The target was a Roadblock/LAMTOR2 domain-containing protein from the TACK group of archaea: MANTTKDYIESLSREILKISSSLRWIAISDSEGKILNIARREGLDPLMNREENQEYTLNAIARHKSRIKFEDKLGKLVYSLGKYEKLVRIVTPINNKYYVLLTIDVEEPHIDSIMKEQIIPKIRDNTRYFE

The starting binder was an antibody Fv: VH: QVQLQQSGPRLVRPSQTLSLTCAISGDSVTSNDYSWSWIRQSPSRGLEWLGRTYYSFKWKNDYAVSVKSRITVNPDTSRNQFTLQLNSVTPEDTALYYCARGGDPGGDGPDKGFDYWGQGTLVTVSS VL: QSALTQPASVSGSPGQSITISCTGTSSDVRDDGSVNWYQQHPDKAPKVLLYETSRRPSGVSSRFSGSKSGNTASLTISGLQAEDQADYHCSSSTYSSGSVFGGGTKLTVL

Here is the predicted structure of the unmutated complex.
């Protein structure tokens, strides 16, 4: 059983990574972009080093924050997706304090259903442990 | 090509600070691809990771829970080295100490483990 | 905090196959995580033998293979040779907590 926020962050990272074999890498970050945990699938070819991942994380959180002002009209921002020819990157919040960042194989045909039906519900079921 | 060369005293008295230095050649302590660890080995506990330092826009450290109240791992970029300081030592800190190069904690590549090790320094804590 | 559990010793005759186990809790040897193996000859530093459970660095013989099932990783050495006599260590890592090692296994070649 996890006894601290750090333990919950580590556990959630692993549980999300197990949801689909197409998930490559997951990071959980605070709202300032500090990466708190990373978990990754075996067998990955390296694409980004730690400084590149940190830079992406900061920019992704900033982009998310610039968009939340439209939630009064459009409803909650569920996730943001950037699709590169070699990699899919996703950002979704845990709550006001933490973010989940994912990388996914470009061949995954069911990203939206994986997000809506598995990943986001898993996050929602665990938000109370991140307070 | 990469070499880690250790130095430091082999005998330390109880309650004092154990200090060891690891000099790096063939790589940089600031490398974005690696991290720099201290690991010790004793007959009773086997191999035990103690802590690490690495650079990512600023210097970062991770320490094993068992020693985090007493340990500091510091880089020295001008000499391309990193050091171990372990405070308030007891005879239970007697061990063979290694420095080692580890993988990139924040990257997305494989964890290839500790691929280069120093020669080891047997430190005895005794009065 | 949780140690990985290895047998203290194993033995085998030249030409045989032997297996060394490494067992932990789900947080130490994770279902989707990886285990590294190190070989250590007397008076030498450990050397990476396998990483990511089963991958061999350049220069490591295909006689060394690895697998994982549940919370147990296994190192198998086939075609046992005298130079395989050494200590073998498993390890597992997390981003924030660094590495943990098993207690080590002394392999004796008879």
């Amino acid at each position: 059983m996890a006894n601290t926020t750090k333990d919950y962050i580590e556990s959630l990272s692993r549980e999300i990574l197990k949801i689909s074999s197409s998930l490559r890498w997951i990071a959980i970050s605070d709202s300032e972009g500090k990466i708190l945990n990373i978990a990754r699938r075996e067998g990955l070819d390296p694409l980004m080093n730690r400084e590149e991942n940190q830079e992406y994380t900061l920019n992704a959180i900033a982009r998310h924050k610039s968009r939340i002002k439209f939630e009064d009209k459009l409803g909650k921002l569920v996730y943001s997706l950037g699709k590169y020819e070699k990699l899919v990157r996703i950002v979704t919040p845990i709550n006001n304090k933490y973010y989940v960042l994912l990388t996914i194989d470009v061949e995954e045909p069911h990203i939206d259903s994986i997000m809506k039906e598995q990943i986001i519900p898993k996050i929602r079921d665990n938000t109370r442990y991140f307070e | 090509q990469v070499q880690l060369q250790q130095s430091g005293p082999r005998l330390v008295r109880p309650s004092q600070t154990l200090s060891l230095t690891c000099a790096i050649s063939g790589d940089s302590v600031t490398s974005n691809d690696y991290s720099w660890s201290w690991i010790r080995q004793s007959p009773s506990r086997g191999l035990e990771w103690l802590g690490r330092t690495y650079y990512s826009f600023k210097w970062k450290n991770d320490y094993a829970v068992s020693v985090k109240s007493r340990i500091t791992v510091n880089p020295d970029t001008s000499r391309n080295q990193f050091t171990l300081q372990l405070n308030s030592v007891t005879p239970e800190d007697t061990a063979l100490y290694y420095c080692a190069r580890g993988g990139d904690p924040g990257g997305d590549g494989p964890d290839k483990g500790f691929d280069y090790w120093g020669q080891g320094t047997l430190v005895t804590v005794s009065s | 905090q949780s140690a990985l559990t290895q047998p203290a010793s194993v033995s085998g005759s030249p030409g045989q196959s032997i297996t060394i186990s490494c067992t932990g809790t789900s947080s130490d040897v994770r279902d989707d995580g990886s285990v590294n193996w190190y070989q250590q000859h007397p008076d030498k530093a450990p050397k990476v033998l396998l990483y990511e459970t089963s991958r061999r660095p350049s220069g490591v013989s295909s006689r060394f293979s690895g697998s994982k099932s549940g919370n147990t990783a296994s190192l198998t050495i086939s075609g046992l040779q005298a130079e395989d006599q050494a200590d073998y260590h498993c390890s597992s890592s997390t981003y924030s907590s660094g590495s943990v090692f098993g207690g080590g296994t002394k392999l004796t070649v008879l």

Binder residues are marked HC (heavy chain) or LC (light chain) and numbered sequentially along each chain. Structures and outcomes were computed rather than measured, with the effect of each change inferred from how a predictive model rated the interface.

At one end of the site, the HC loops surrounded target Arg50, while CDR-H3 also reached Trp25, Arg40 and the loop carrying Leu47 and Met48. The LC covered target Ile35 to Ile38, the loop at Glu42, and a charged helical face bearing Glu10, Arg14 and Lys18.

## Mutant 1: HC D104E and G109E

HC Asp104 formed a salt bridge with target Arg50, and both it and HC Gly109 made backbone hydrogen bonds to target Arg40. With glutamate at both positions, predicted binding was greatly reduced. The complex could not be modelled reliably, but the longer side chains may have crowded a closely fitted CDR-H3.

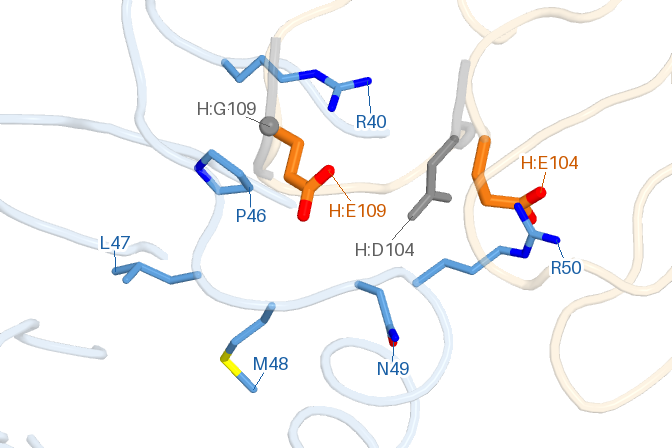
HC D104E and G109E are overlaid on the parent's pose near target Arg40 and Arg50, with old side chains gray, new ones orange and target residues blue. These views use one predicted model apiece and draw its polar contacts as dashes; the discussion ignores those that don't recur across predictions.

## Mutant 2: HC G107R and G109Q

Both glycines hydrogen-bonded through their backbones to target Arg40, and HC Gly107 also to target Trp25. The mutant ranked far lower than the parent and had no dependable pose. Glycine permits tight turns and close backbone approaches, which large side chains probably obstructed.

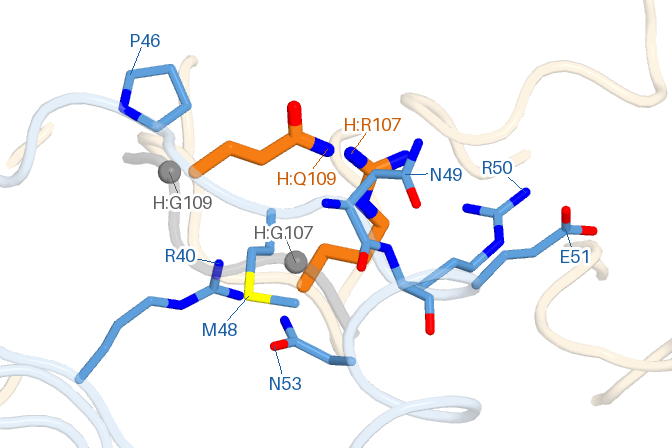
HC G107R and G109Q are superimposed on the parent's pose beside target Arg40, Met48 and Arg50.

## Mutant 3: LC E52L and S97N

LC Glu52 lay against target Glu42 and hydrogen-bonded to the backbone of Gly43, whereas LC Ser97 only grazed target Lys6 and Glu10. Predicted binding was much weaker, and the binder's placement became uncertain. Leucine cannot make a side-chain hydrogen bond, a plausible cost, although neither change was tested alone.

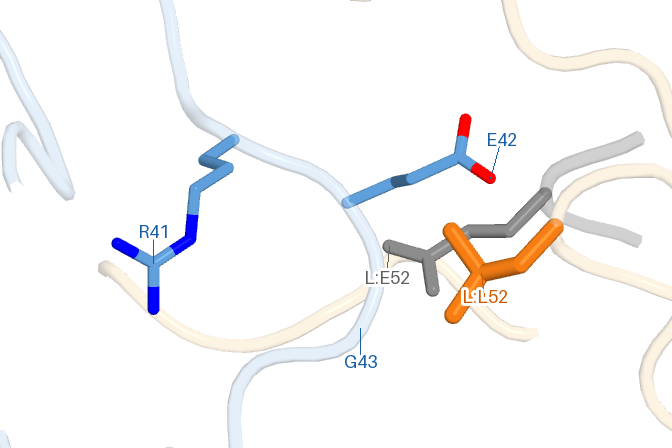
LC E52L is shown with target Arg41, Glu42 and Gly43.

## Mutant 4: HC G106E and D108I, LC Y95R

HC Gly106 hydrogen-bonded to target Asn53, and HC Asp108 to the backbone of target Leu47 and Met48. LC Tyr95 rested on target Ile35 to Ile38. This combination scored far below the parent. No reliable structure emerged, though isoleucine's inability to accept side-chain hydrogen bonds could have contributed.

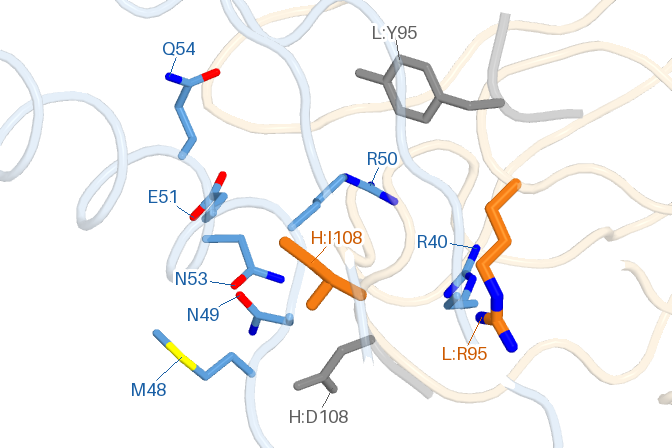
HC D108I and LC Y95R are laid onto the parent's pose, with target Arg40, Met48 and Asn53 among the residues drawn.

## Mutant 5: HC D104R and D108E

These aspartates held target Arg50 and the Leu47–Met48 backbone, respectively. Replacing them sharply reduced predicted binding and left the pose unresolved. Arginine at HC 104 would face another positive charge, so repulsion was a likely factor.

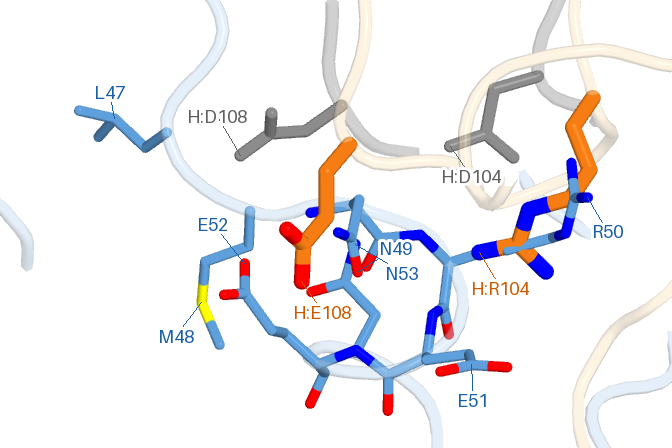
HC D104R and D108E are overlaid on the parent's pose along target Leu47 to Asn53.

## Mutant 6: HC D104Q, LC R55E

HC Asp104 paired with target Arg50, while LC Arg55 merely brushed target Gly43. The mutant ranked far lower, with no trustworthy pose. Neutral glutamine cannot form a salt bridge, which may explain the loss, but the LC charge reversal could also have mattered.

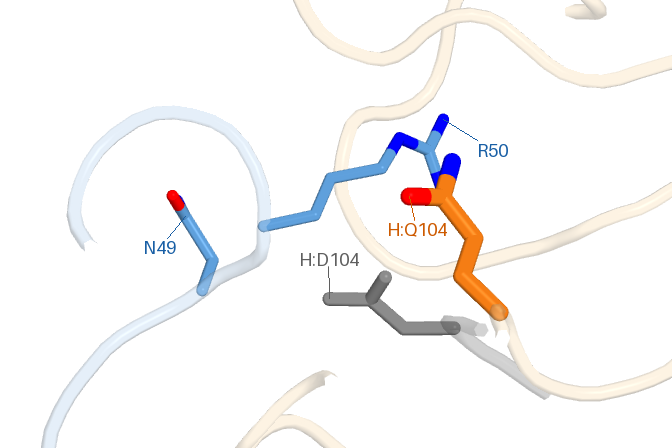
HC D104Q is placed on the parent's pose beside target Asn49 and Arg50.

## Mutant 7: LC D28Y and S97R

LC Asp28 had no consistent target contact, and LC Ser97 lay just within reach of target Lys6 and Glu10. Predicted binding improved, and this mutant became the parent. LC Arg97 formed salt bridges with target Asp7 and Glu10, acids one helical turn apart, while LC Tyr28 found no stable partner. Charge pairing was the likelier explanation, though the changes were not separated.

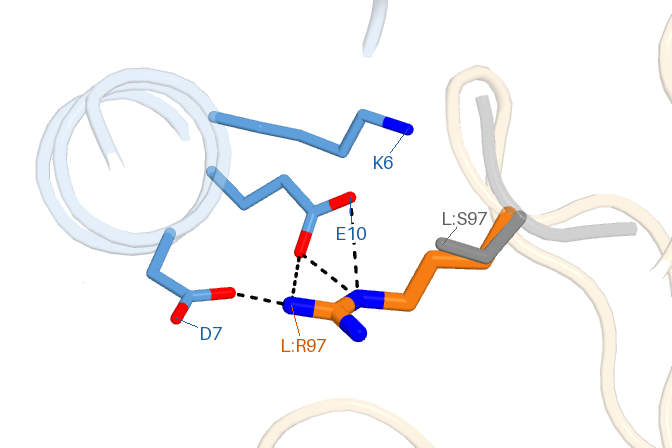
LC S97R is shown with target Lys6, Asp7 and Glu10.

## Mutant 8: HC D104Q and G106E, LC Y95H

The original residues contacted target Arg50, Asn53 and the Ile35 to Ile38 stretch, respectively. The mutant scored far below the new parent and could not be placed with confidence. Both HC changes had appeared in earlier large losses, again suggesting a disturbed CDR-H3.

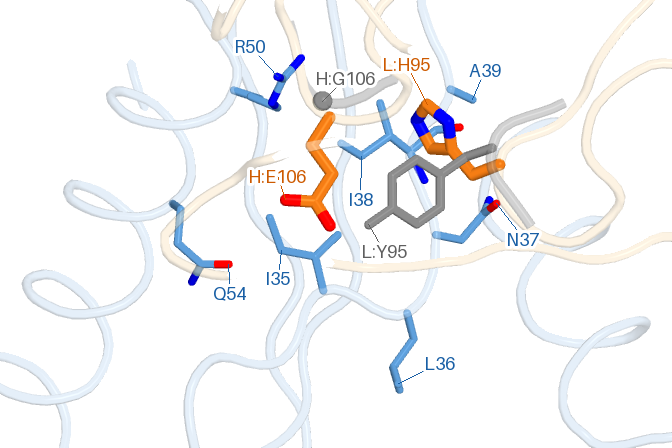
LC Y95H and HC G106E are superimposed on the parent's pose with target Ile35 to Ala39, Arg50 and Gln54.

## Mutant 9: HC F57H and D104E, LC R97N

HC Phe57 leaned on target Glu51 and Gln54, while HC Asp104 and LC Arg97 supplied salt bridges. Predicted binding was weaker.

HC His57 contacted target Glu51, Gln54 and Leu58. HC Glu104 still touched target Arg50 but without the salt bridge, and LC Asn97 offered only a hydrogen bond to target Lys6. The lost charge pairs probably outweighed packing gained elsewhere.

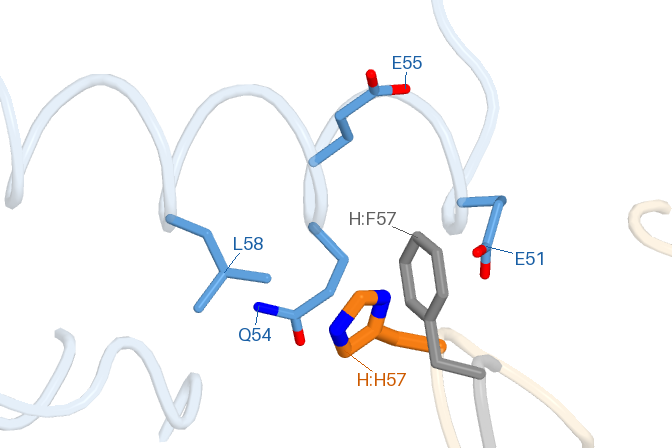
HC F57H is shown among target Glu51, Gln54, Glu55 and Leu58.

## Mutant 10: HC W59L, LC Y95F and R97S

HC Trp59 made no lasting target contact, LC Tyr95 covered target Ile35 to Ile38, and LC Arg97 bridged target Asp7 and Glu10. The mutant ranked lower. LC Phe95 preserved the packing, but LC Ser97 only hydrogen-bonded to target Lys6, again pointing to the missing salt bridges without isolating them.

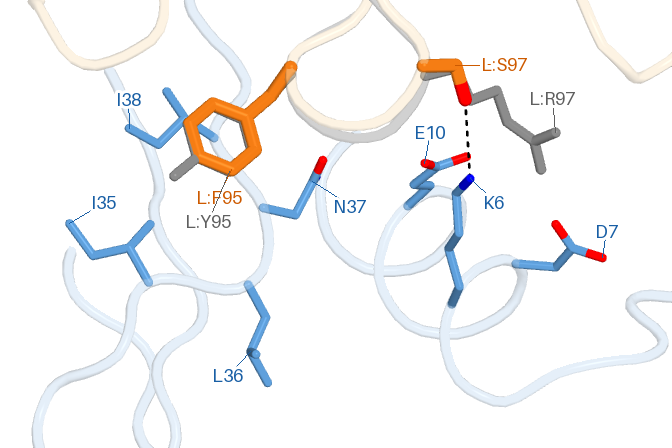
LC Y95F and R97S appear with target Lys6, Asp7, Glu10 and Ile35 to Ile38.

## Mutant 11: HC N32F, LC Y95D

HC Asn32 touched target Asn49 and Glu51 and made a backbone hydrogen bond to Arg50; LC Tyr95 lay across target Ile35 to Ile38. Predicted binding was greatly reduced, with no convincing pose. A short, charged aspartate would probably suit that partly hydrophobic surface poorly, and phenylalanine may have fitted badly among polar neighbours.

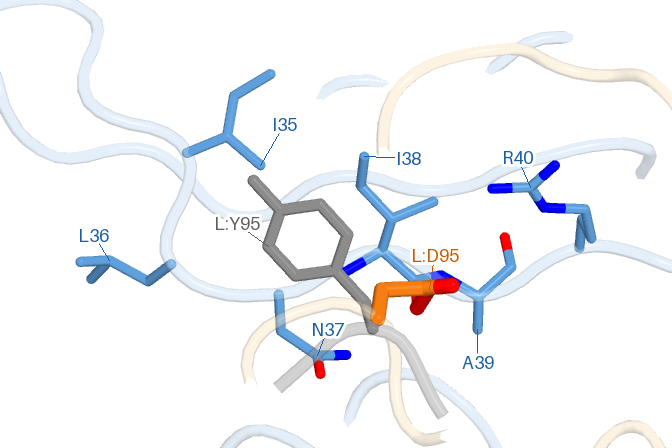
LC Y95D is shown beside target Ile35 to Arg40.

## Mutant 12: LC G33I, R55N and Y95H

LC Gly33 and Arg55 skimmed the target loop from Glu42 to Leu44, while LC Tyr95 spanned target Ile35 to Ile38. This mutant scored below the parent. LC Ile33 made only glancing contacts, LC Asn55 had no steady ones, and LC His95 kept target Asn37 and Ile38 but lost Ile35 and Leu36. Reduced coverage by the smaller, more polar ring was a plausible cause.

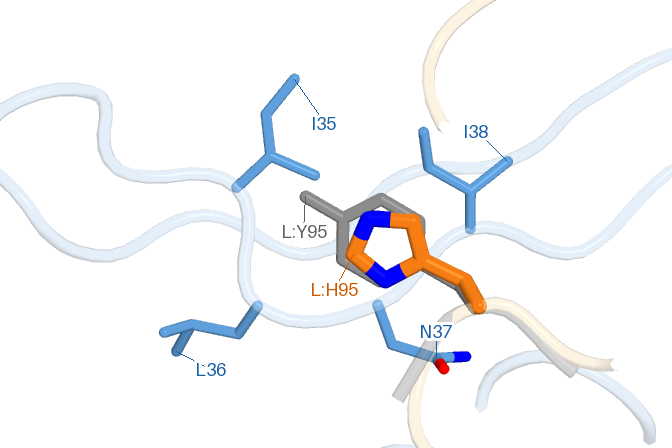
LC Y95H is shown against target Ile35 to Ile38.

## Mutant 13: HC S35T and D108E

HC Ser35 had no regular target partner. In this parent, HC Asp108 formed a salt bridge with target Arg24 and nestled against Trp25, Leu47 and Met48. The changes weakened predicted binding.

HC Thr35 grazed target Arg50. HC Glu108 kept the salt bridge and hydrogen bonds and reached target Thr103, but lost its packing against Leu47 and Met48. HC Asp104 and Gly106 also lost hydrogen bonding, suggesting that the extra methylene displaced the loop.

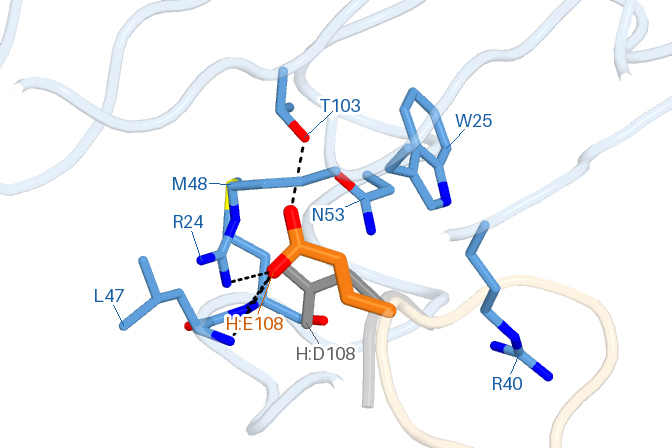
HC D108E is shown with target Arg24, Trp25, Leu47, Met48 and Thr103.

## Mutant 14: HC D33Y and S35T

HC Asp33 lightly touched target Asn49 and Arg50, and HC Ser35 had no persistent contact. The mutant ranked higher and became the parent. HC Tyr33 packed against target Asn49 and HC Thr35 brushed target Arg50, although HC Asn32 lost its backbone hydrogen bond to that arginine. Since S35T appeared in both a loss and a gain, the new aromatic packing was the more probable benefit.

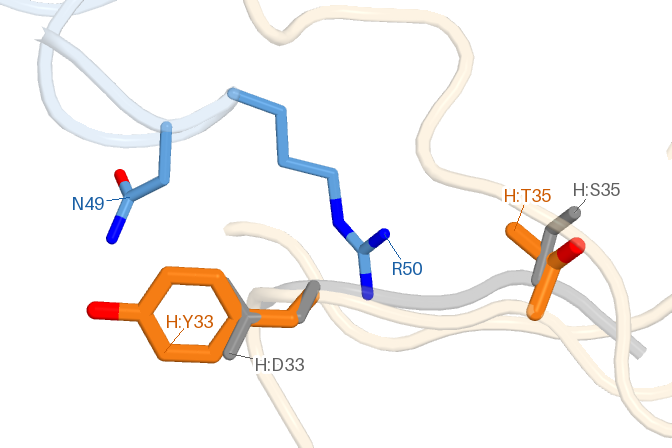
HC D33Y and S35T are shown near target Asn49 and Arg50.

## Mutant 15: HC S56T, LC R30Y and G33L

HC Ser56 rested against target Arg50, LC Arg30 sat close to the like charge of target Arg14, and LC Gly33 scarcely reached target Glu42. Predicted binding was stronger, and all three changes were kept.

HC Thr56 hydrogen-bonded to target Arg50 and extended its packing to Glu51 and Gln54. LC Tyr30 only skimmed target Arg14, against which LC Leu33 now packed. Relief of repulsion and added packing may both have helped.

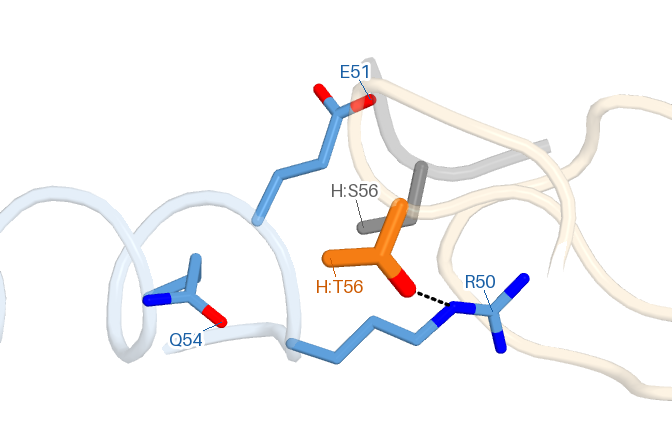
HC S56T is shown with target Arg50, Glu51 and Gln54.

## The final design

The best design ranked far higher than the start and carried HC D33Y, S35T and S56T with LC D28Y, R30Y, G33L and S97R: VH: QVQLQQSGPRLVRPSQTLSLTCAISGDSVTSNYYTWSWIRQSPSRGLEWLGRTYYTFKWKNDYAVSVKSRITVNPDTSRNQFTLQLNSVTPEDTALYYCARGGDPGGDGPDKGFDYWGQGTLVTVSS VL: QSALTQPASVSGSPGQSITISCTGTSSYVYDDLSVNWYQQHPDKAPKVLLYETSRRPSGVSSRFSGSKSGNTASLTISGLQAEDQADYHCSSSTYSRGSVFGGGTKLTVL

Its interface was predicted with confidence. LC Tyr28, initially without a partner, now lay against target Tyr8 and Ser11, and framework LC Lys68 formed a salt bridge with target Glu42.

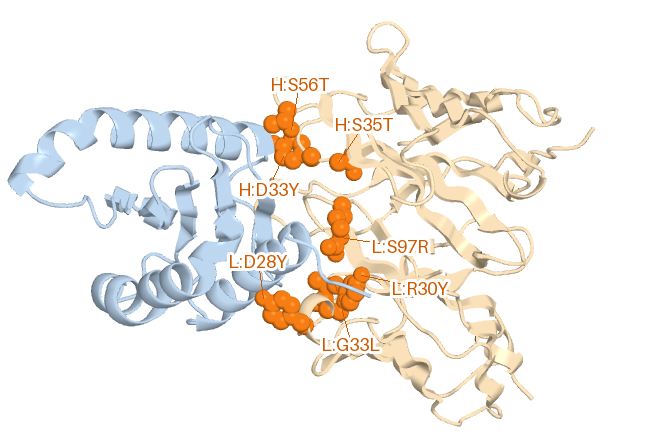
The final complex is shown with the target pale blue, the binder pale orange and side chains that differ from the start as orange spheres.

## What the target wants

The predictions favored keeping the core of CDR-H3: short aspartates at HC 104 and 108 for target Arg50, Arg24 and the Leu47–Met48 backbone, and glycines at HC 106, 107 and 109. Every mutant altering these positions ranked lower, even with glutamate for aspartate, although each carried more than one change. They also favored a large aromatic ring at LC 95 over target Ile35 to Ile38, arginine at LC 97 facing target Asp7 and Glu10 and, more tentatively, glutamate at LC 52.

Predicted gains came around this core, in combinations that placed tyrosine at HC 33, threonine at HC 56 and uncharged side chains beside target Arg14. The predictions argued against adding bulk to the CDR-H3 glycines, giving up salt bridges, or putting charged or smaller polar residues at LC 95.